# Nanobody substitutions against an archaeal transcriptional regulator

Target, an archaeal transcriptional regulator (possibly one domain of it): MLKRHIIVLRKVMDSGPIGIMKLSMETKIPDHQVRYSLRVLEQQGLITPTTQGAVASKSAHEAHSGFNTEFGKIREMMTDIEETGSE

Starting nanobody, numbered sequentially along the chain: QVQLVESGGGLVRTGGSLRLSCAASGSDVNFKVMKWYRQAPGLQREWIATIYKKYPPVYASSVEGRFTGSRENEETVYLYLNNLEPEDTAVYYCEVNDDSDGRYYWGQGTQVTVSS

Predicted structure:
């Protein structure tokens, strides 16, 4: 689900480095779905895994530049197909 | 509630340097991430740096190698601007997200003007 991936990305951007357990608690998304979202985000180059948890990449920050509440460019970077089969 | 105050801007010649600061105040100020943005006249706000508590800063490509961010303490971060160019002229803002209320906070900004 693209909506879930954006929710996870936003939290990583605001509070990273952040781990799966804390992401799950704060987003109210089950931890296995958070893990899946992080893999999709990493595959798209939007997060980087670290020993302290996930951080948002330069690419994610640059794509979000200019609009705090909009993720239009980030949506274009991600594949829509995963949204329809997830969750 | 969080209040942010940016300072340290000014007029500087091309090639010059400035140190900006962002001071947060309010109850329970303990944020993990501070971001720097800038806005030139007539343009949209541009992300330039993210300063973490326990991870190296990340920079936009337009400023990498010239700007360096650091965290002084729980309430204060700095942004060192080196080798300034006229295109760096902008109002510079810091931003935090307060985990307790989920809201974003910015200061009033500090003006940086780079003359040729």
């Amino acid at each position: 689900m693209l909506k879930r991936h954006i929710i996870v990305l936003r939290k990583v951007m605001d509070s990273g480095p952040i781990g799966i357990m804390k992401l799950s608690m704060e987003t109210k998304i089950p931890d296995h779905q958070v893990r899946y979202s992080l893999r999709v985000l990493e595959q798209q180059g939007l997060i980087t895994p670290t020993t302290q948890g996930a951080v948002a990449s330069k690419s994610a920050h640059e794509a979000h530049s200019g609009f705090n509440t909009e993720f239009g460019k980030i949506r274009e970077m991600m594949t829509d197909i995963e949204e329809t089969g997830s969750e | 509630q969080v209040q942010l105050v940016e300072s340290g801007g000014g007029l500087v010649r091309t090639g010059g340097s400035l140190r900006l600061s962002c001071a947060a105040s309010g109850s329970d100020v303990n944020f993990k991430v501070m971001k720097w943005y800038r806005q030139a006249p007539g343009l949209q706000r541009e992300w330039i740096a993210t300063i973490y508590k326990k991870y190296p800063p990340v920079y936009a490509s337009s400023v990498e190698g010239r700007f360096t961010g650091s965290r002084e303490n729980e309430e204060t971060v700095y942004l060192y601007l080196n080798n300034l160019e006229p295109e760096d002229t902008a109002v510079y803002y810091c931003e935090v997200n307060d985990d307790s209320d989920g809201r974003y906070y910015w200061g009033q900004g500090t003006q940086v003007t780079v003359s040729s």

All structures and binding outcomes described here were predicted by computation, and none was measured.

## The CDRs at the target's loops and Asp14

The first variant was Y52N+Y55M, in CDR2. Binder Tyr52 had rested against the target's Gly16–Pro17 loop, and Tyr55 against target Pro17, Thr50 and Val55. Predicted affinity fell. Asn52 only grazed the loop, Met55 no longer reached target Val55, and the backbone of binder Lys54 lost its hydrogen bond to target Gln52. The broad rings had probably covered this surface better than their replacements.

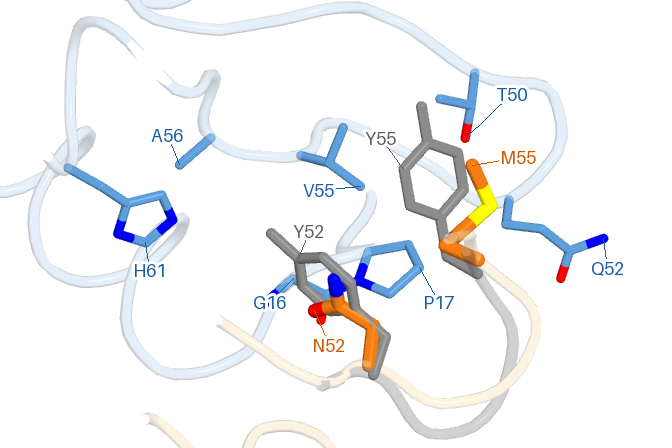
Y52N+Y55M near target Gly16, Pro17, Thr50 and Val55, with old side chains in gray, new ones in orange and target residues in blue. Each close-up shows one of several predicted models, with close polar atoms joined by dashes; some don't hold up in repeat predictions, and the text doesn't count them.

V33T+Y55L+Y104D altered all three CDRs of the starting design. Binder Val33 had lain against target Asp14 and Ser15, Tyr55 had covered the target's Pro17 patch, and Tyr104 had hydrogen-bonded to target Asp14. The variant was predicted to bind more weakly. Thr33 made only glancing contact, Leu55 kept just target Thr50, and Asp104 sat close to target Asp14. Both thinner packing and repulsion between the carboxylates may have contributed.

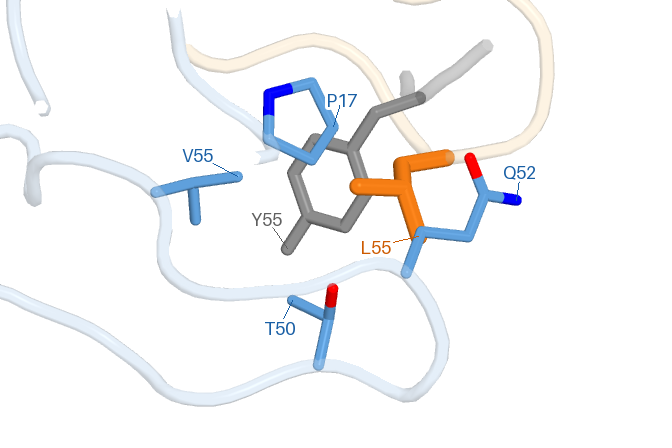
Y55L beside target Pro17, Thr50, Gln52 and Val55.

V33I+N97L+Y104N replaced CDR1's Val33 and CDR3's Asn97 and Tyr104, all of which had touched Asp14 on a target helix. The substitutions were predicted to destabilize the complex. Leu97 still met Asp14, but Ile33 lay against target Ser15 and Gly16, and Asn104 found no lasting partner. Binder Asp99 also lost its salt bridge to target Lys11, suggesting a looser hold on this helix.

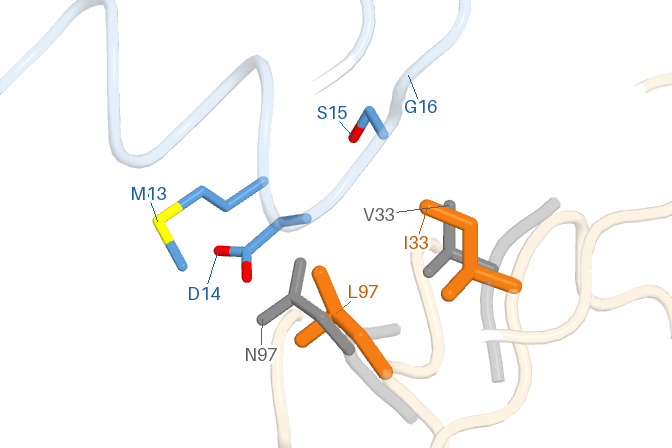
V33I+N97L along target Met13, Asp14, Ser15 and Gly16.

In V58I+N97Y, the residues replaced were CDR2's Val58, which had touched target Lys58, and CDR3's Asn97, which had touched target Asp14. Predicted affinity rose, and this became the best design so far. Ile58 settled against target His61, as did binder Lys35, while Tyr97 stayed on Asp14. The larger side chains may have filled the interface better, although their separate effects could not be told apart.

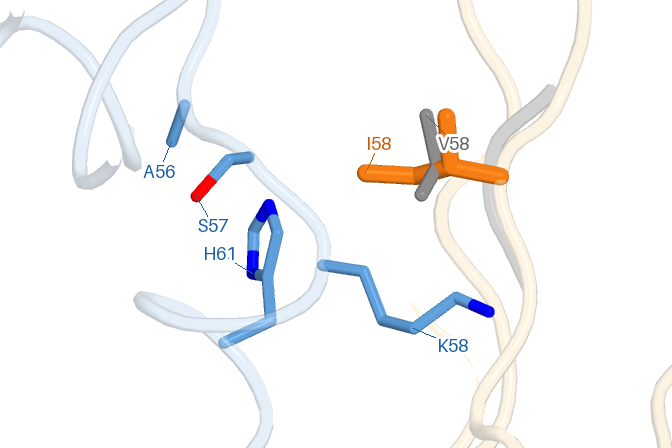
V58I with target Ala56, Ser57, Lys58 and His61.

## Around target Met13, Pro17 and His61

K35H+I58D+Y97E was built on that design. In CDR1, Lys35 had hydrogen-bonded to the target's Met13 backbone, formed a salt bridge with Asp14 and touched His61. Binder Ile58 and Tyr97 had rested on His61 and Asp14, respectively. Predicted affinity fell sharply. No reliable binding arrangement emerged, so the new contacts were unknown. Removing a positive charge and adding a negative one near target Asp14 was a plausible cause.

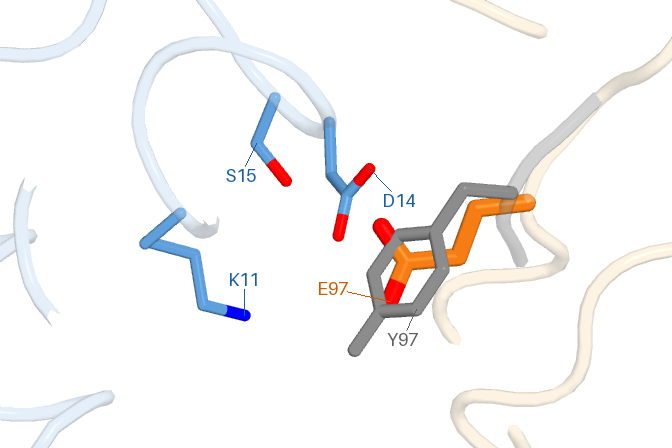
Y97E overlaid on the earlier design's pose, near target Lys11, Asp14 and Ser15.

K35Y+T50W put aromatic rings in place of binder Lys35, the partner of target Met13 and Asp14, and binder Thr50, a CDR2 neighbor of target His61. This variant was predicted to bind far more weakly, and it could not be placed on the target with confidence. The rings may have crowded the space beside His61 while sacrificing the lysine's polar bonds.

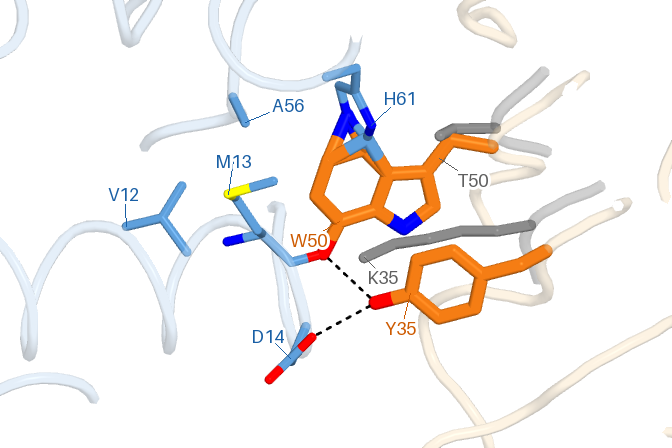
K35Y+T50W with target Met13, Asp14, Ala56 and His61.

Next came K32Y+Y52E. Lys32 in CDR1 had hydrogen-bonded to the target backbone at Ser15 and Pro17, and binder Tyr52 had covered target Gly16, Pro17 and Val55. The pair was predicted to destabilize the complex severely, leaving no trustworthy geometry. A carboxylate would probably suit that largely nonpolar patch poorly, though losing the lysine's backbone bonds could also have mattered.

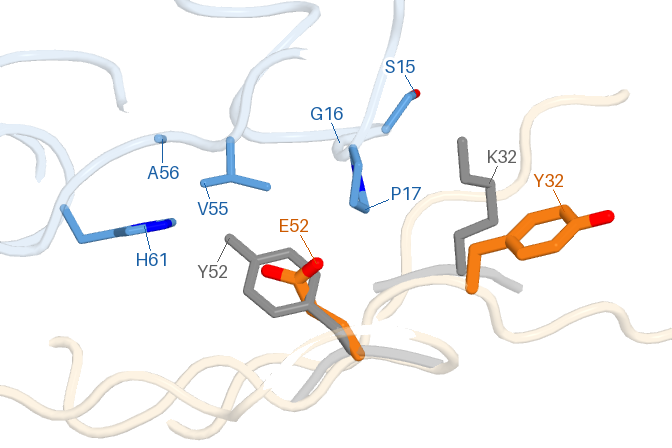
K32Y+Y52E superimposed on the earlier design's pose, beside target Ser15, Gly16, Pro17 and Val55.

Y97Q changed only the CDR3 tyrosine that lay against target Asp14. Predicted affinity dropped, even though Gln97 kept that contact and added a hydrogen bond to it. Elsewhere, binder Lys35 left target His61, and binder Lys32 and Trp47 lost hydrogen bonds to target Pro17 and Ser65. The ring's bulk seemed more useful here than an extra polar bond.

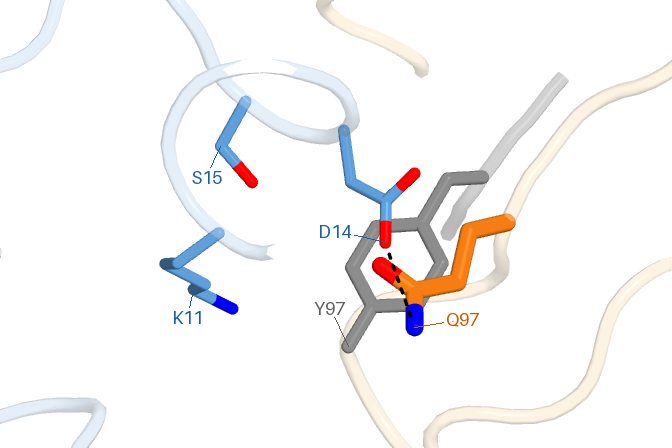
Y97Q next to target Lys11, Asp14 and Ser15.

K35L+Y97Q+Y104P exchanged the binder side chains surrounding target Asp14: the salt-bridging Lys35, the adjoining Tyr97 and the hydrogen-bonding Tyr104. A large fall in predicted affinity followed. Gln97 still touched Asp14, but Leu35 merely brushed target His61, Pro104 had no persistent contact, and binder Asp99 parted from target Lys11. The loss exceeded that of Y97Q alone, probably because Asp14 and the adjacent backbone were stripped of polar partners.

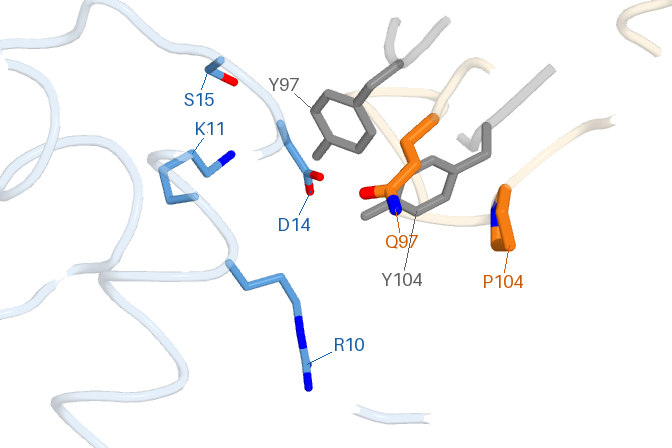
Y97Q+Y104P with target Arg10, Lys11, Asp14 and Ser15.

Y52F removed just the hydroxyl from the CDR2 ring covering target Gly16, Pro17 and Val55. The variant was predicted to bind much more weakly, and its placement on the target was uncertain. The hydroxyl therefore appeared important, but the contacts did not explain why, since Tyr52 had shown no hydrogen bond to the target.

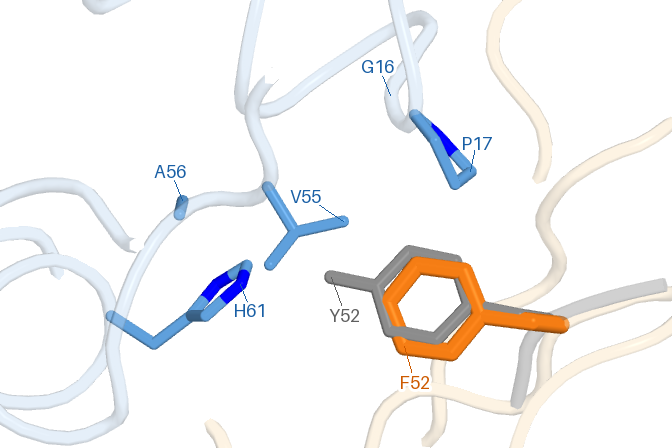
Y52F laid onto the earlier design's pose, among target Gly16, Pro17, Val55 and His61.

## Along the target from Lys11 to Pro17

Y104K replaced the CDR3 tyrosine that had leaned on target Asp14 and hydrogen-bonded to it. Predicted affinity was essentially unchanged, and the substitution was not kept. Lys104 formed a salt bridge with Asp14, and binder Gln44 and Tyr97 gained contacts with target Phe67 and Lys11, while binder Trp47 lost its bond to target Ser65. One favorable partner for the carboxylate apparently stood in for another.

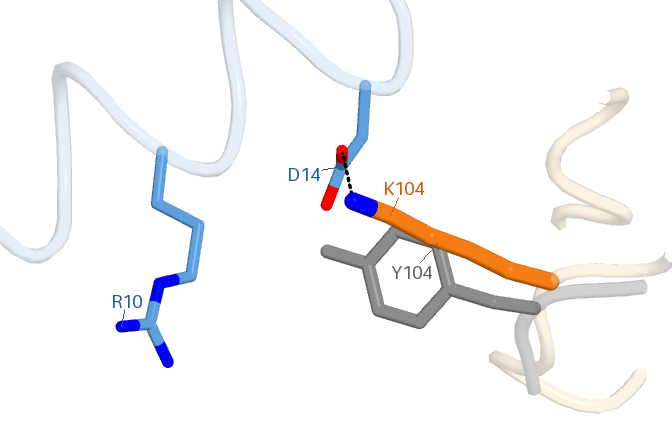
Y104K beside target Arg10 and Asp14.

D98N+D99F removed two acidic side chains from CDR3. Asp98 had no regular target partner, whereas Asp99 had formed a salt bridge with target Lys11 and a hydrogen bond with Ser15, close to the target's negatively charged Glu26. The variant was predicted to bind about as tightly as the best design so far and was set aside. Asn98 remained unengaged, and Phe99 rested on Ser15. New packing and relief from repulsion may have offset the lost polar bonds.

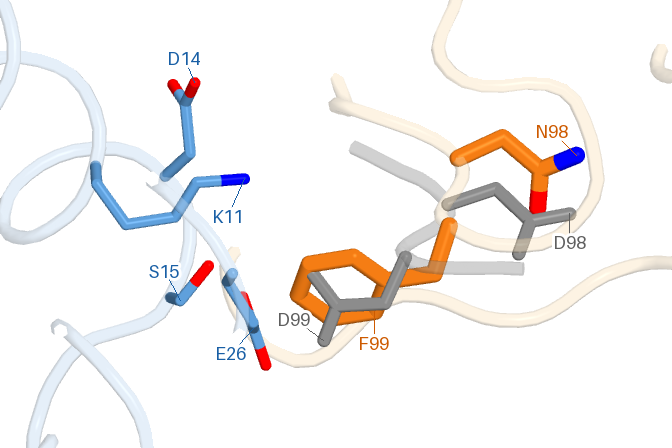
D98N+D99F near target Lys11, Asp14, Ser15 and Glu26.

K32F+K35F swapped both CDR1 lysines for phenylalanine. Lys32 had bonded to the target backbone at Ser15 and Pro17, and Lys35 to target Met13 and Asp14. Predicted affinity fell steeply. Phe32 scarcely reached target Lys22, and Phe35 retained only the contact with target His61. Phenylalanine's side chain cannot donate a hydrogen bond, which likely left the target's backbone carbonyls and Asp14 less well satisfied.

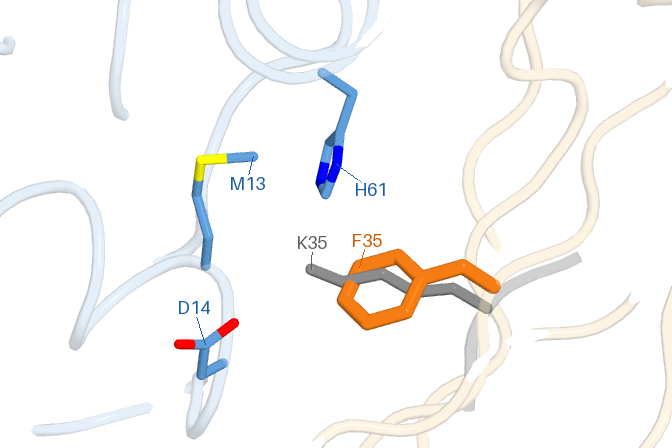
K35F with target Met13, Asp14 and His61.

Y52R+Y104L replaced two binder tyrosines, Tyr52 over target Gly16, Pro17 and Val55, and Tyr104 at target Asp14. The combination was predicted to destabilize the complex greatly, and no dependable model of the contacts resulted. Leucine could not supply Tyr104's hydrogen bond, but the Y52F result suggested that losing Tyr52 might have been enough on its own.

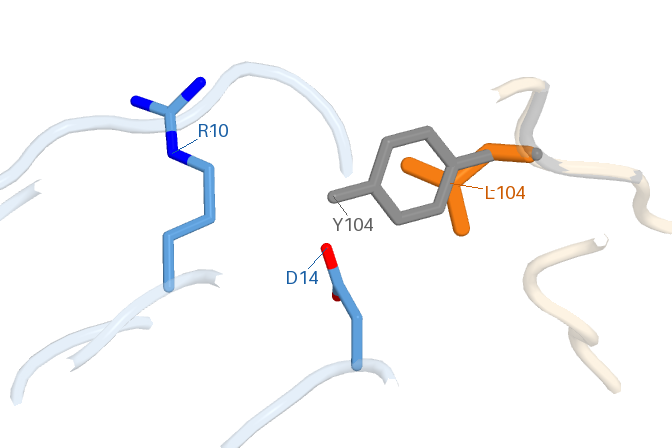
Y104L overlaid on the earlier design's pose, next to target Arg10 and Asp14.

V33N put an amide in CDR1 where valine had sat against target Asp14 and Ser15. The variant was predicted to bind more tightly and became the best design so far. Asn33 hydrogen-bonded to the backbone of target Gly16. Binder Lys32 traded its bond to Ser15 for packing and no longer lay near the like-charged target Lys22. The exposed loop backbone probably suited a polar partner better than a hydrophobic one.

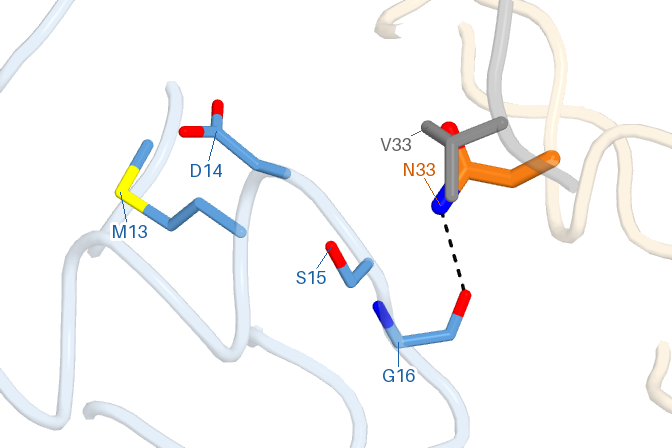
V33N alongside target Met13, Asp14, Ser15 and Gly16.

N33G+D99L then removed the side chain bonded to target Gly16, together with the CDR3 aspartate that engaged target Lys11 and Ser15. Predicted affinity declined. Gly33 made no sustained contact, Leu99 simply lay against Ser15, and binder Tyr52 lost touch with Gly16. Because Asp99 had been replaced earlier without evident cost, glycine was the likelier cause, although this variant did not isolate it.

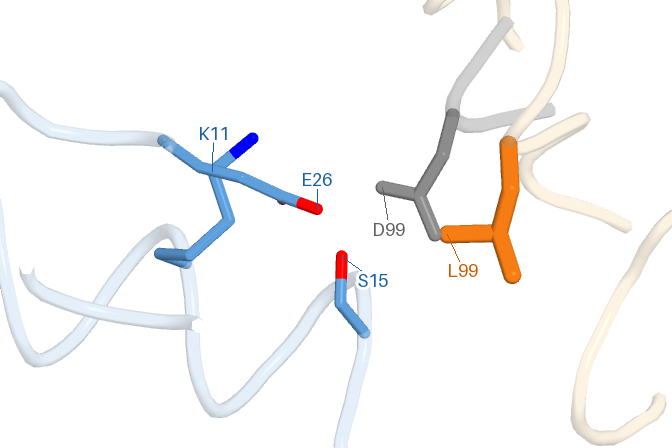
D99L near target Lys11, Ser15 and Glu26.

## CDR2 and its neighbors

Y59F took the hydroxyl off a CDR2 tyrosine that only skimmed target Lys58. Predicted affinity held steady, and Tyr59 was retained. Phe59 made the same marginal contact, so the hydroxyl seemed to contribute little at this edge of the interface, in contrast to the same group on binder Tyr52.

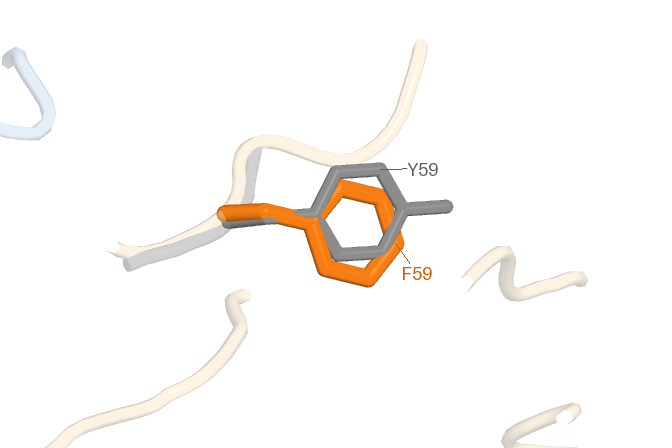
Y59F, with no target residue close enough to be drawn.

K32N+T50I+Y55V spanned CDR1 and CDR2. Binder Lys32 had touched target Ser15 and bonded to the Pro17 backbone, binder Thr50 had by now only grazed target His61, and binder Tyr55 had covered target Thr50 and Val55. The substitutions were predicted to stabilize the complex and were kept. Asn32 hydrogen-bonded to the target's Ser15 backbone, Ile50 pressed against His61, and the new valine met target Pro17, Thr50 and Gln52. Binder Ile58 also gained contact with target Lys58. Compact, branched side chains may have fitted more closely while the amide preserved backbone bonding, but no single substitution could be credited.

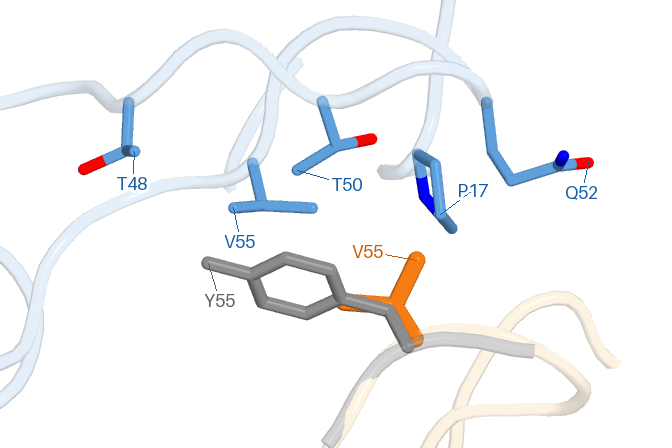
Y55V with target Pro17, Thr48, Thr50, Gln52 and Val55.

## The whole interface

The best design overall carried K32N+V33N+T50I+Y55V+V58I+N97Y. It was predicted to bind far more tightly than the starting nanobody, with a confidently modelled interface.

Final sequence: QVQLVESGGGLVRTGGSLRLSCAASGSDVNFNNMKWYRQAPGLQREWIAIIYKKVPPIYASSVEGRFTGSRENEETVYLYLNNLEPEDTAVYYCEVYDDSDGRYYWGQGTQVTVSS

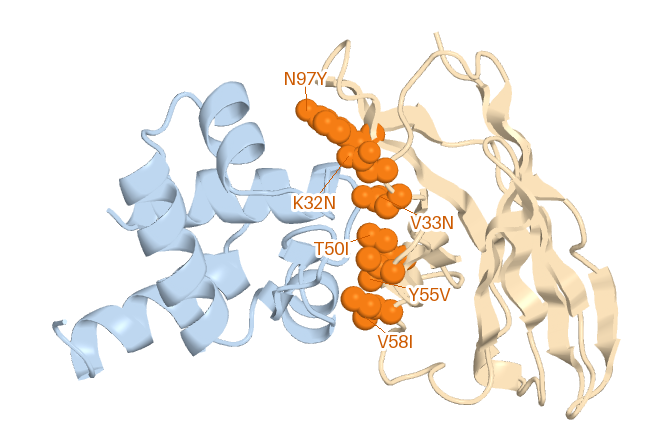
The final complex, with the target in pale blue, the binder in pale orange and side chains that differ from the start as orange spheres.

The predictions favored hydrogen-bonding side chains along the target backbone from Met13 to Gly16, supplied by binder Asn32, Asn33 and Lys35. Beside target Asp14, they favored tyrosine at binder position 97 and a partner for the carboxylate, either tyrosine or lysine, at 104.

Around target Pro17 and His61, they favored Tyr52 with its hydroxyl intact, accompanied by branched hydrophobic residues at binder positions 50, 55 and 58, though those three were tested only in combinations. Framework Trp47, Ser61 and Glu64 engaged the target helix bearing Lys58 and Glu62 but were never varied. Binder positions 59, 98 and 99 tolerated some change.

The changes to avoid, judging by these predictions, were replacing binder Tyr52 or Tyr97 and, on the evidence of combined substitutions, removing Lys35, putting aromatic rings at binder positions 32 or 35, or placing acidic side chains next to target Asp14.